Substitutions in a 64-residue minibinder against an SRPBCC domain-containing protein

The surface covered here has two parts: the exposed edge of a strand near the start of the target, and a long helix near its end that is lined with nonpolar side chains and has a few positive charges nearby. The target is an SRPBCC domain-containing protein. The structures and the outcomes below were all computed by a prediction model, and nothing was measured at the bench.

Target sequence: MQSPLEPIRLAFEVACAAEQAFQTWTERIGAWWPKDHTVTCDPNLHVVIEPWVGGRIFERTPSGVEHAWGEVTTWEPPRRFGYRWHLRRDRSDATDVDIRFVALGASATRVEIEHRGWERLGCEGEVWRGRNFGGWSALLPHFVHAANLGASSRNAARQIGESDGVPGT

Starting binder sequence: SDDVSVELLRKGDKLYVRMLGPGLPPFTIEIQAIENDLELVKEFARRNRERLRRLREEIERERQ

The predicted pose of the binder on its target:
């Protein structure tokens, strides 16, 4: 019988190369991450992922105040991004997220997500697992759209550069 | 009447949340489900549908 604290395991496909999917999740996180799933809900905040193991993940408001989200635990572009995810700012033990980007072809990638560590939260583990399951449901449509659009935008930008920016010619 | 549809499909120990709608490529989220996850997955599907509707509205505004 499976424990109610088993990792959350999700998978889906996006219509772009693994490098583009990885960059969309990491470099371009601020373009798609929903503002109502942030600490401040400030529409002008910036999201930062420092691109190395031990790097910080945080939001910064226009006034310069930073609110931590977690820390990078794995940085293996374009195949893998892992991080510690803080559920509450006053807790040092957190859950772990592992995201794998598995190339299916030049324009298709399987994204695999494992979110684990619910047992570290004691009696709160099941409640937090449920909340984070809901959080993933809010995040993933935005990521999928951005990853698919990013491929289109990158191709359009190349074509515009070749055409020197003249519409319709 | 709803232009975004969501299907929940079960195959063995996996659940699939498939989203369909005009102007959206279909996509499916595969979930490795444990027995007690069914209610969470139903809520996951409902929230996905709501988010896709909001996302379509945002896309339409950005194209203005």
């Amino acid at each position: 019988m499976q424990s109610p604290l088993e990792p959350i395991r999700l998978a889906f496909e996006v219509a772009c190369a693994a490098e583009q999917a990885f960059q969309t999740w990491t470099e371009r996180i601020g373009a798609w991450w929903p503002k109502d799933h942030t600490v401040t809900c400030d529409p002008n905040l910036h999201v930062v992922i420092e691109p190395w193991v031990g790097g910080r993940i945080f939001e910064r408001t226009p006034s310069g105040v930073e609110h931590a989200w977690g820390e990078v635990t794995t940085w293996e572009p374009p195949r893998r991004f892992g991080y510690r995810w803080h559920l509450r700012r006053d807790r040092s033990d957190a859950t772990d997220v592992d995201i794998r980007f598995v190339a299916l072809g030049a324009s298709a990638t399987r994204v695999e997500i494992e979110h684990r560590g619910w047992e570290r939260l004691g009696c709160e583990g099941e409640v937090w697992r449920g909340r984070n399951f809901g959080g993933w449901s809010a995040l993933l449509p935005h990521f999928v759209h951005a990853a698919n659009l990013g491929a289109s935008s990158r191709n359009a930008a190349r074509q515009i550069g070749e055409s020197d920016g003249v519409p319709g010619t | 009447s709803d232009d975004v549809s969501v299907e929940l499909l079960r195959k063995g120990d996996k659940l699939y949340v498939r989203m369909l709608g005009p102007g959206l490529p279909p996509f499916t989220i595969e979930i490795q489900a444990i027995e007690n996850d069914l209610e969470l997955v139903k809520e996951f599907a409902r929230r996905n549908r709501e988010r896709l509707r909001r996302l379509r509205e945002e896309i339409e505004r950005e194209r203005q």

The starting binder laid its third strand along the target's edge strand, where binder Glu30 and Gln32 made backbone hydrogen bonds with target Ala11 and Arg9. The first helix of the binder ran over the target's helix. Its Leu40, Phe44, Leu52, Leu55 and Ile59 supplied nonpolar contacts, and its Asp37 formed a salt bridge with target Arg129. Each design below was built on the parent, meaning the best design up to that point.

1. The first design carried the substitution E35K, at the start of the binder's helix. It was computed to be neutral, so the starting binder stayed the parent. Glu35 had only grazed target Gln2, and Lys35 reached nothing on the target. Neighboring Ile34 also lost its contact with Gln2. The likely reason for the small effect is that this side chain had little to lose.

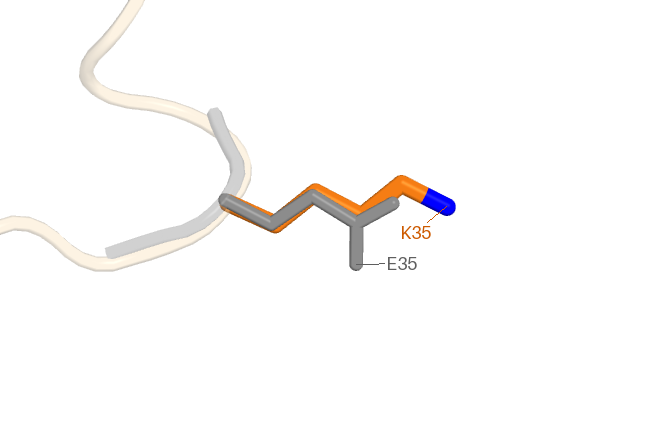
Close-up of E35K, with the old side chain in gray and the new one in orange; no target residue is close enough to be drawn in blue. In every panel, a dashed line is a polar contact in that particular model; the text counts only contacts that most of the models share.

2. Next came L55R, far along the binder's helix. This design was a far poorer predicted binder, and the parent was kept. Leu55 had rested against target His142 and His145. For Arg55 the model gave no trustworthy placement, so its contacts can't be described. A plausible reason is that a charged side chain replaced a nonpolar one in a nonpolar contact.

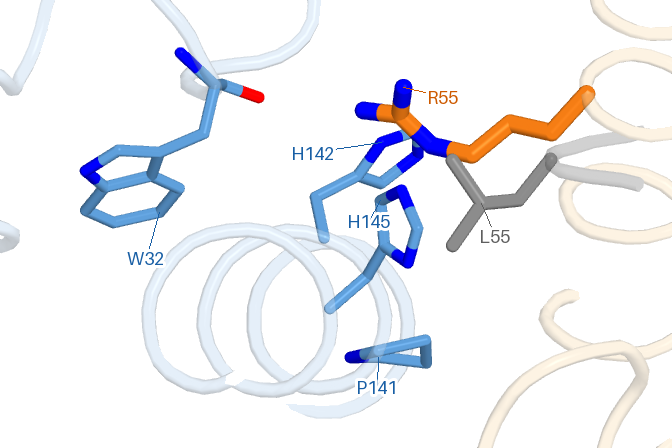
Close-up of L55R, laid onto the earlier design's pose, with target Trp32, Pro141, His142 and His145.

3. Two substitutions were made together, I34M just before the binder's helix and L40M within it. The pair was computed to be unfavorable, and the parent did not change. Residue 34 moved its contact from target Gln2 to Glu6, and residue 40 moved from Gly130 to Phe133. Binder Arg51 lost its contact with target Pro141. These exchanges don't clearly explain the result, nor do they show which methionine mattered.

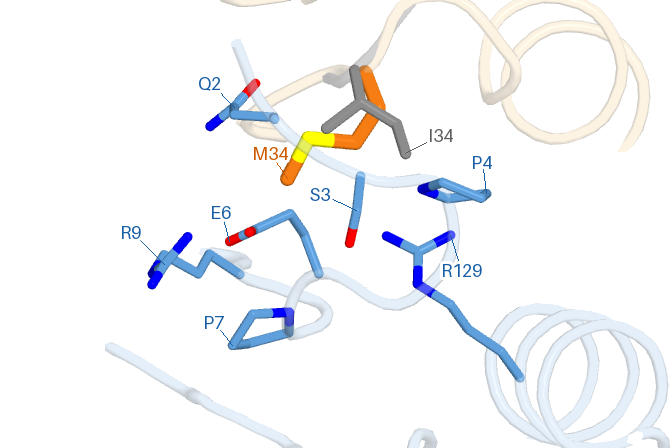
Close-up of I34M, with target Gln2, Ser3, Pro4, Glu6, Pro7, Arg9 and Arg129.

4. This design combined E30R on the binder's third strand with L40A on its helix. It was expected to be a much weaker binder, so the parent remained in place. Glu30 had paired with target Arg110 in a salt bridge, while Leu40 had covered Gly130. Neither new side chain was placed reliably. Swapping a negative charge for a positive one beside Arg110 probably hurt, but the pair alone can't separate that from the loss of leucine's bulk.

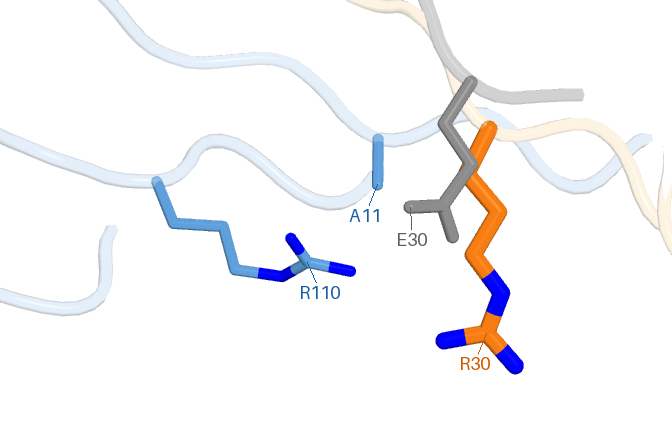
Close-up of E30R, with target Ala11 and Arg110.

5. I31R put a charged side chain in the middle of the binder's third strand. The substitution was computed to be strongly unfavorable and was dropped. Ile31 had sat against target Leu10 and Phe133, both nonpolar. Arg31 had no dependable modelled position. The simplest inference is that a long, charged side chain suits that nonpolar spot badly.

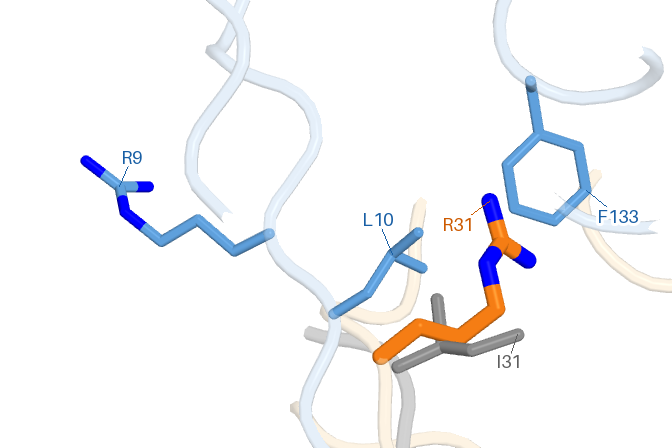
Close-up of I31R, with target Arg9, Leu10 and Phe133.

6. R51T shortened a side chain in the middle of the binder's helix. This design was a better predicted binder and became the new parent. Arg51 had made a salt bridge with target Asp36 and a hydrogen bond to His37, and both were gone. Thr51 kept the contacts with target Ala138 and Pro141. The smaller, uncharged side chain may simply suit this nonpolar patch better, enough to outweigh the lost polar contacts.

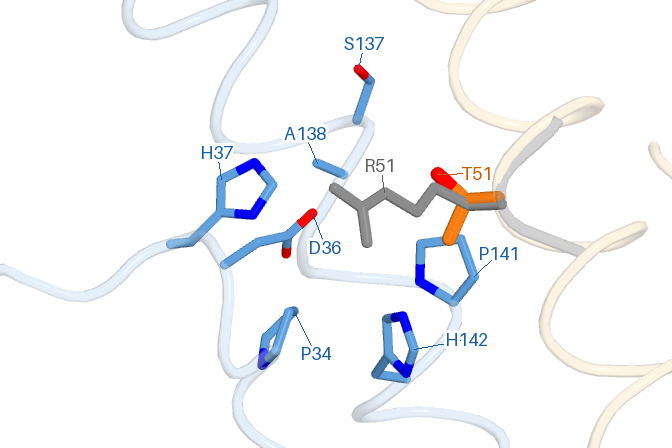
Close-up of R51T, with target Pro34, Asp36, His37, Ser137, Ala138, Pro141 and His142.

7. F44R and R47K were introduced together, one turn apart on the binder's helix. The design was expected to be a weaker binder, and the Thr51 parent was retained. Phe44 had touched target Leu10, Phe133, Trp136 and Ser137, whereas Arg44 touched only Gly134. Lys47 made no lasting contact, where Arg47 had met Gly134. The loss of a large aromatic contact is a reasonable suspect, though the pair doesn't isolate it.

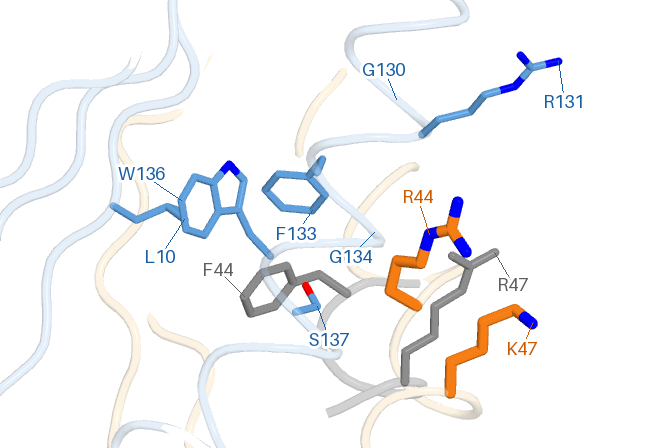
Close-up of F44R and R47K, with target Leu10, Gly130, Arg131, Phe133, Gly134, Trp136 and Ser137.

8. I29F enlarged a nonpolar side chain on the binder's third strand. It made a far poorer predicted binder, leaving the parent as it was. Ile29 had contacted target Leu10 and Leu140. Phe29 kept Leu140 but exchanged Leu10 for Phe12. Both side chains are nonpolar, so the extra size of the ring is the likelier problem.

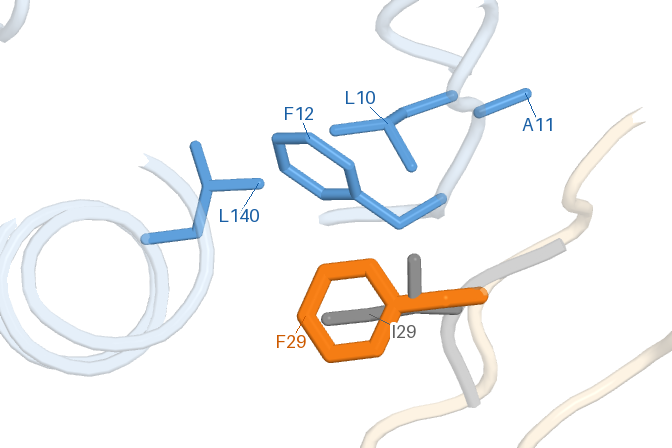
Close-up of I29F, with target Leu10, Ala11, Phe12 and Leu140.

9. I31V trimmed one carbon from the side chain at position 31. The substitution was computed to be favorable, and Val31 was carried forward alongside Thr51. Val31 held the same contacts as Ile31, with target Leu10 and Phe133. Elsewhere, binder Asn48 lost its hydrogen bond to the backbone of target Ser137. The contacts don't explain the gain; they show only that the smaller nonpolar side chain still covered both residues.

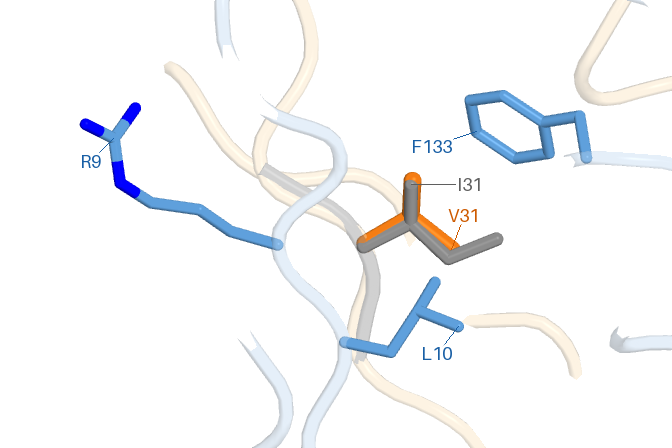
Close-up of I31V, with target Arg9, Leu10 and Phe133.

10. R47S replaced a long charged side chain on the binder's helix with a short polar one. The design was predicted to bind about as well as its parent, which was kept. Arg47 had only brushed target Gly134 and Ser137, while Ser47 formed a hydrogen bond to Ser137. That bond brought no clear predicted benefit, perhaps because it merely offset what the arginine had contributed.

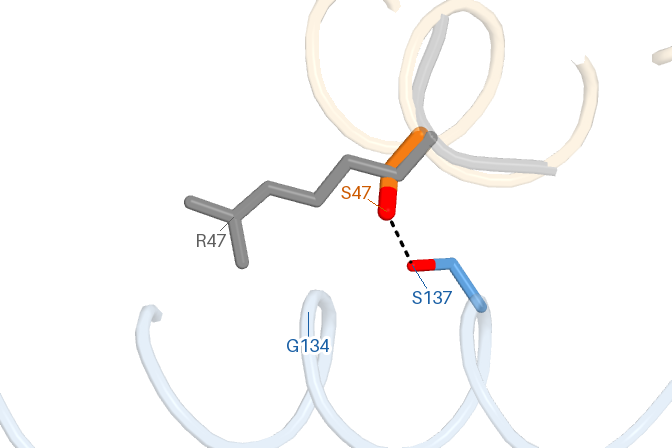
Close-up of R47S, with target Gly134 and Ser137.

11. With D37Y, a negative charge near the start of the binder's helix gave way to an aromatic ring. This was expected to be a much weaker binder and was not kept. Asp37 had held a salt bridge with target Arg129, but Tyr37 found no lasting partner. The whole binder shifted: Ile29 lost Leu140, and Val31 lost Leu10 and Phe133. New contacts from binder Pro25 to His145 and from Glu39 to Phe133 did not compensate. Losing the charge pairing probably contributed.

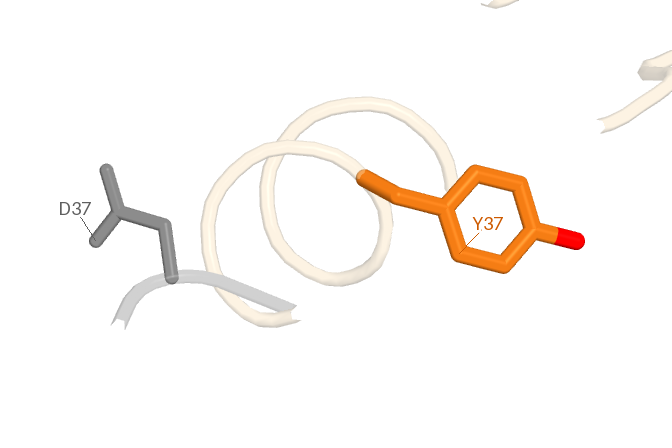
Close-up of D37Y, with the old binder laid onto the new pose; no target residue is close enough to be drawn.

12. T28I on the third strand and L55I on the helix were tried together. The pair was computed to be strongly unfavorable, so the parent carried on unchanged. Ile55 kept all of Leu55's contacts, with target Pro141, His142 and His145. Residue 28 stayed at the margin, near Ala11 and Phe12, and now also Glu13. Nothing in these contacts accounts for so large a drop, and neither substitution can be singled out.

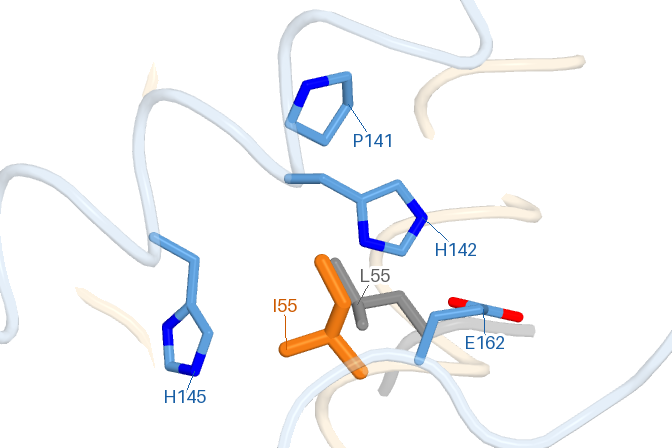
Close-up of L55I, with target Pro141, His142, His145 and Glu162.

13. L40K placed a positive charge on the helix face that looks toward target Gly130. The result was a poorer predicted binder, and leucine stayed in the parent. Leu40 had rested on Gly130, while Lys40 only skimmed Phe133. The nearby salt bridge between binder Asp37 and target Arg129 also disappeared. A charged side chain was probably a poor replacement for a nonpolar contact here.

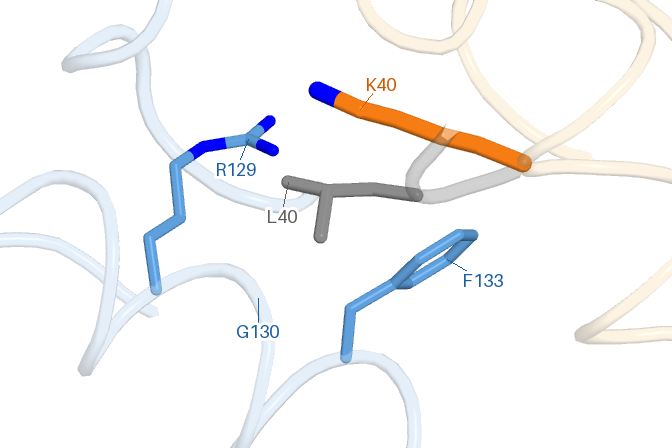
Close-up of L40K, with target Arg129, Gly130 and Phe133.

14. E30R returned, this time as the only substitution. It was again computed to be strongly unfavorable, and Glu30 was retained. Arg30 kept its backbone hydrogen bond with target Ala11 but lost the salt bridge with Arg110. Contacts around it also moved, with binder Phe27 losing Leu140 and Pro25 gaining Asn148. Because the strand pairing survived at this position, the likely cause is the positive charge now facing Arg110.

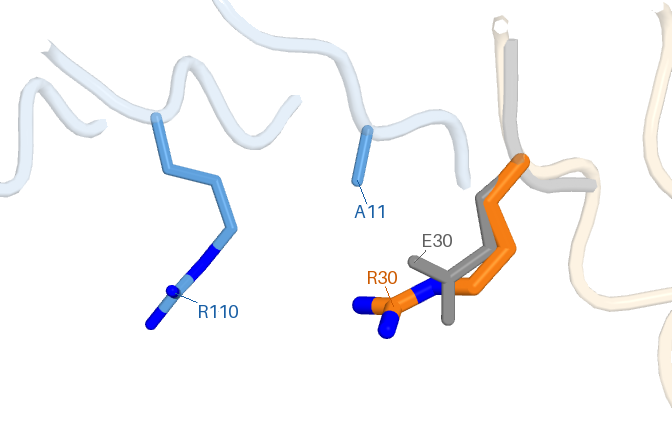
Close-up of E30R, with target Ala11 and Arg110.

15. T51R restored the original arginine, now in the company of Val31. This design was a far poorer predicted binder, so Thr51 remained. Arg51 regained its salt bridge with target Asp36, bonded to the backbone of Ala138 and still touched Ala138 and Pro141. Thr51 had instead bonded to the backbone of Ser137. As in design 6, the added polar contacts seem not to have repaid the burden of a bulky, charged side chain.

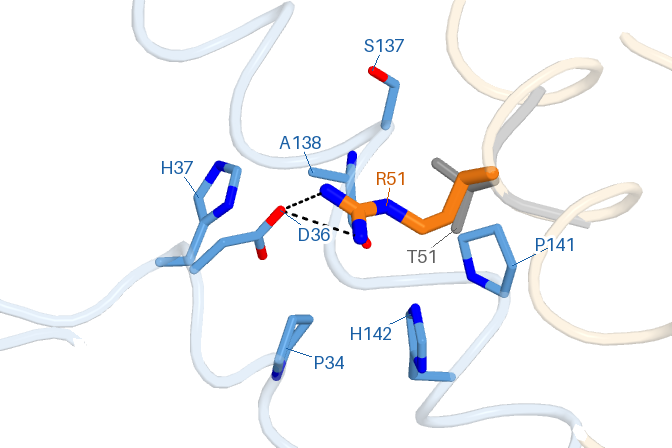
Close-up of T51R, with target Pro34, Asp36, His37, Ser137, Ala138, Pro141 and His142.

16. I59Q changed a nonpolar residue near the end of the binder's helix to a polar one. It was expected to be a much weaker binder, and the parent kept its isoleucine. Gln59 stayed against target His145 and even added a hydrogen bond to it. Binder Phe27, Leu40 and Thr51 each lost a contact elsewhere. The new bond apparently did not make up for the lost nonpolar character.

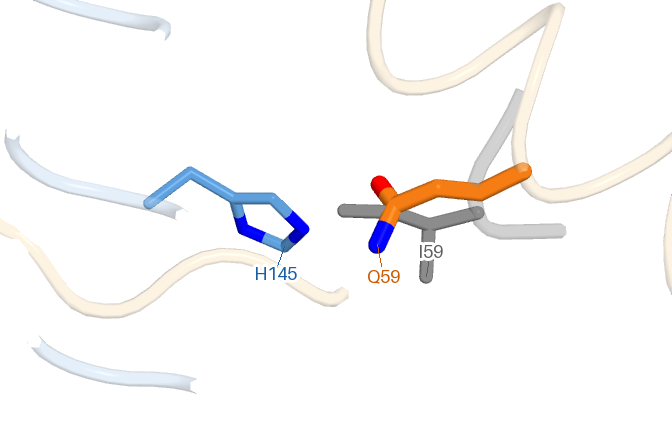
Close-up of I59Q, with target His145.

17. F44V tested a small nonpolar side chain at position 44, with no other substitution. The design was computed to be strongly unfavorable, and Phe44 was kept. Val44 reached only target Gly134, giving up Leu10, Phe133, Trp136 and Ser137. Binder Thr51 also lost its bond to Ser137 and its contact with Pro141. Valine is nonpolar too, so the missing size and aromatic ring are the probable cause.

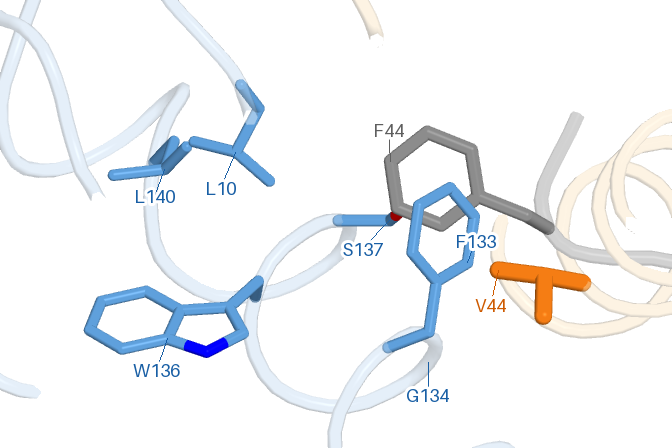
Close-up of F44V, with target Leu10, Phe133, Gly134, Trp136, Ser137 and Leu140.

18. N36K and N48L were made together on the binder's helix. The pair was a better predicted binder and replaced the parent. Residue 36 had no lasting target contact before or after. Asn48 had touched target Ser137, and Leu48 touched both Ser137 and Pro141. A nonpolar side chain beside proline is a sensible explanation, but Lys36 was never tested apart from it.

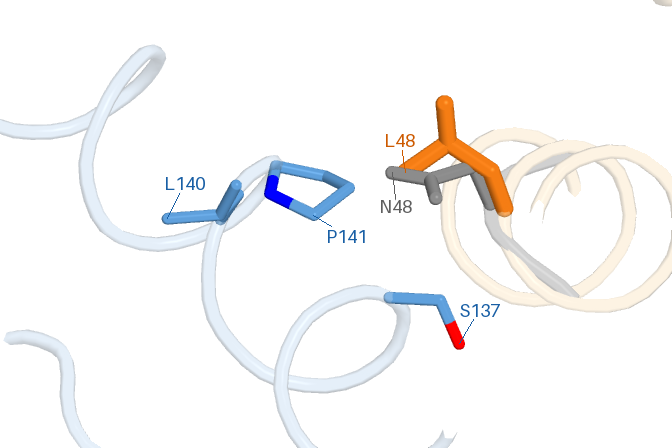
Close-up of N48L, with target Ser137, Leu140 and Pro141.

That last design was the best overall, and it was a far better predicted binder than the starting one. It combined I31V, N36K, N48L and R51T.

Final binder sequence: SDDVSVELLRKGDKLYVRMLGPGLPPFTIEVQAIEKDLELVKEFARRLRETLRRLREEIERERQ

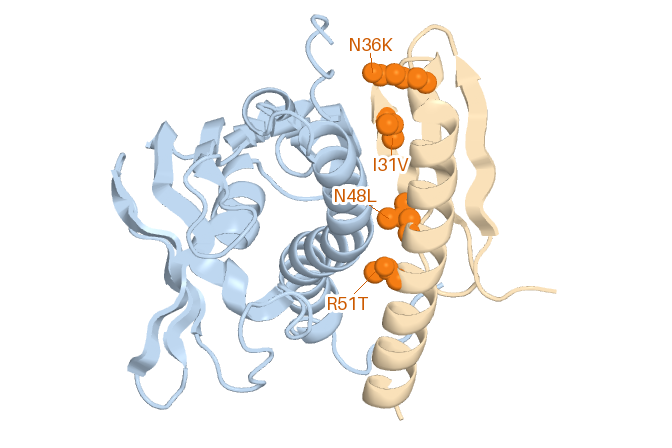
The whole final complex, with the target in pale blue, the binder in pale orange and the side chains that differ from the start shown as orange spheres.

What this target wants, as far as the predictions go, is a binder strand along its edge strand and a mostly nonpolar helix across its own helix. On the strand, they favor Glu30 facing target Arg110, and arginine there should be avoided. They favor isoleucine over phenylalanine at 29, and a compact nonpolar side chain at 31, with valine ahead of isoleucine and arginine far behind.

On the helix, the predictions favor Phe44 as the large aromatic contact with Leu10, Phe133 and Trp136. They favor leucine at 40 over lysine; methionine and alanine also did poorly there, but only alongside other substitutions. Near target His142 and His145, they favor Leu55 over arginine and Ile59 over glutamine. Isoleucine at 55 remains uncertain, since it was tried only with T28I. Asp37 is favored opposite Arg129, at least over tyrosine.

Threonine was favored over arginine at 51 both times the two were compared, even though arginine made more polar contacts. Leucine at 48 looks promising beside Pro141, with the credit still shared with Lys36. Positions 35 and 47 tolerated the single substitutions tried there, so they seem to matter less. The broader caution is that a new hydrogen bond or salt bridge did not reliably improve the prediction when it cost nonpolar fit.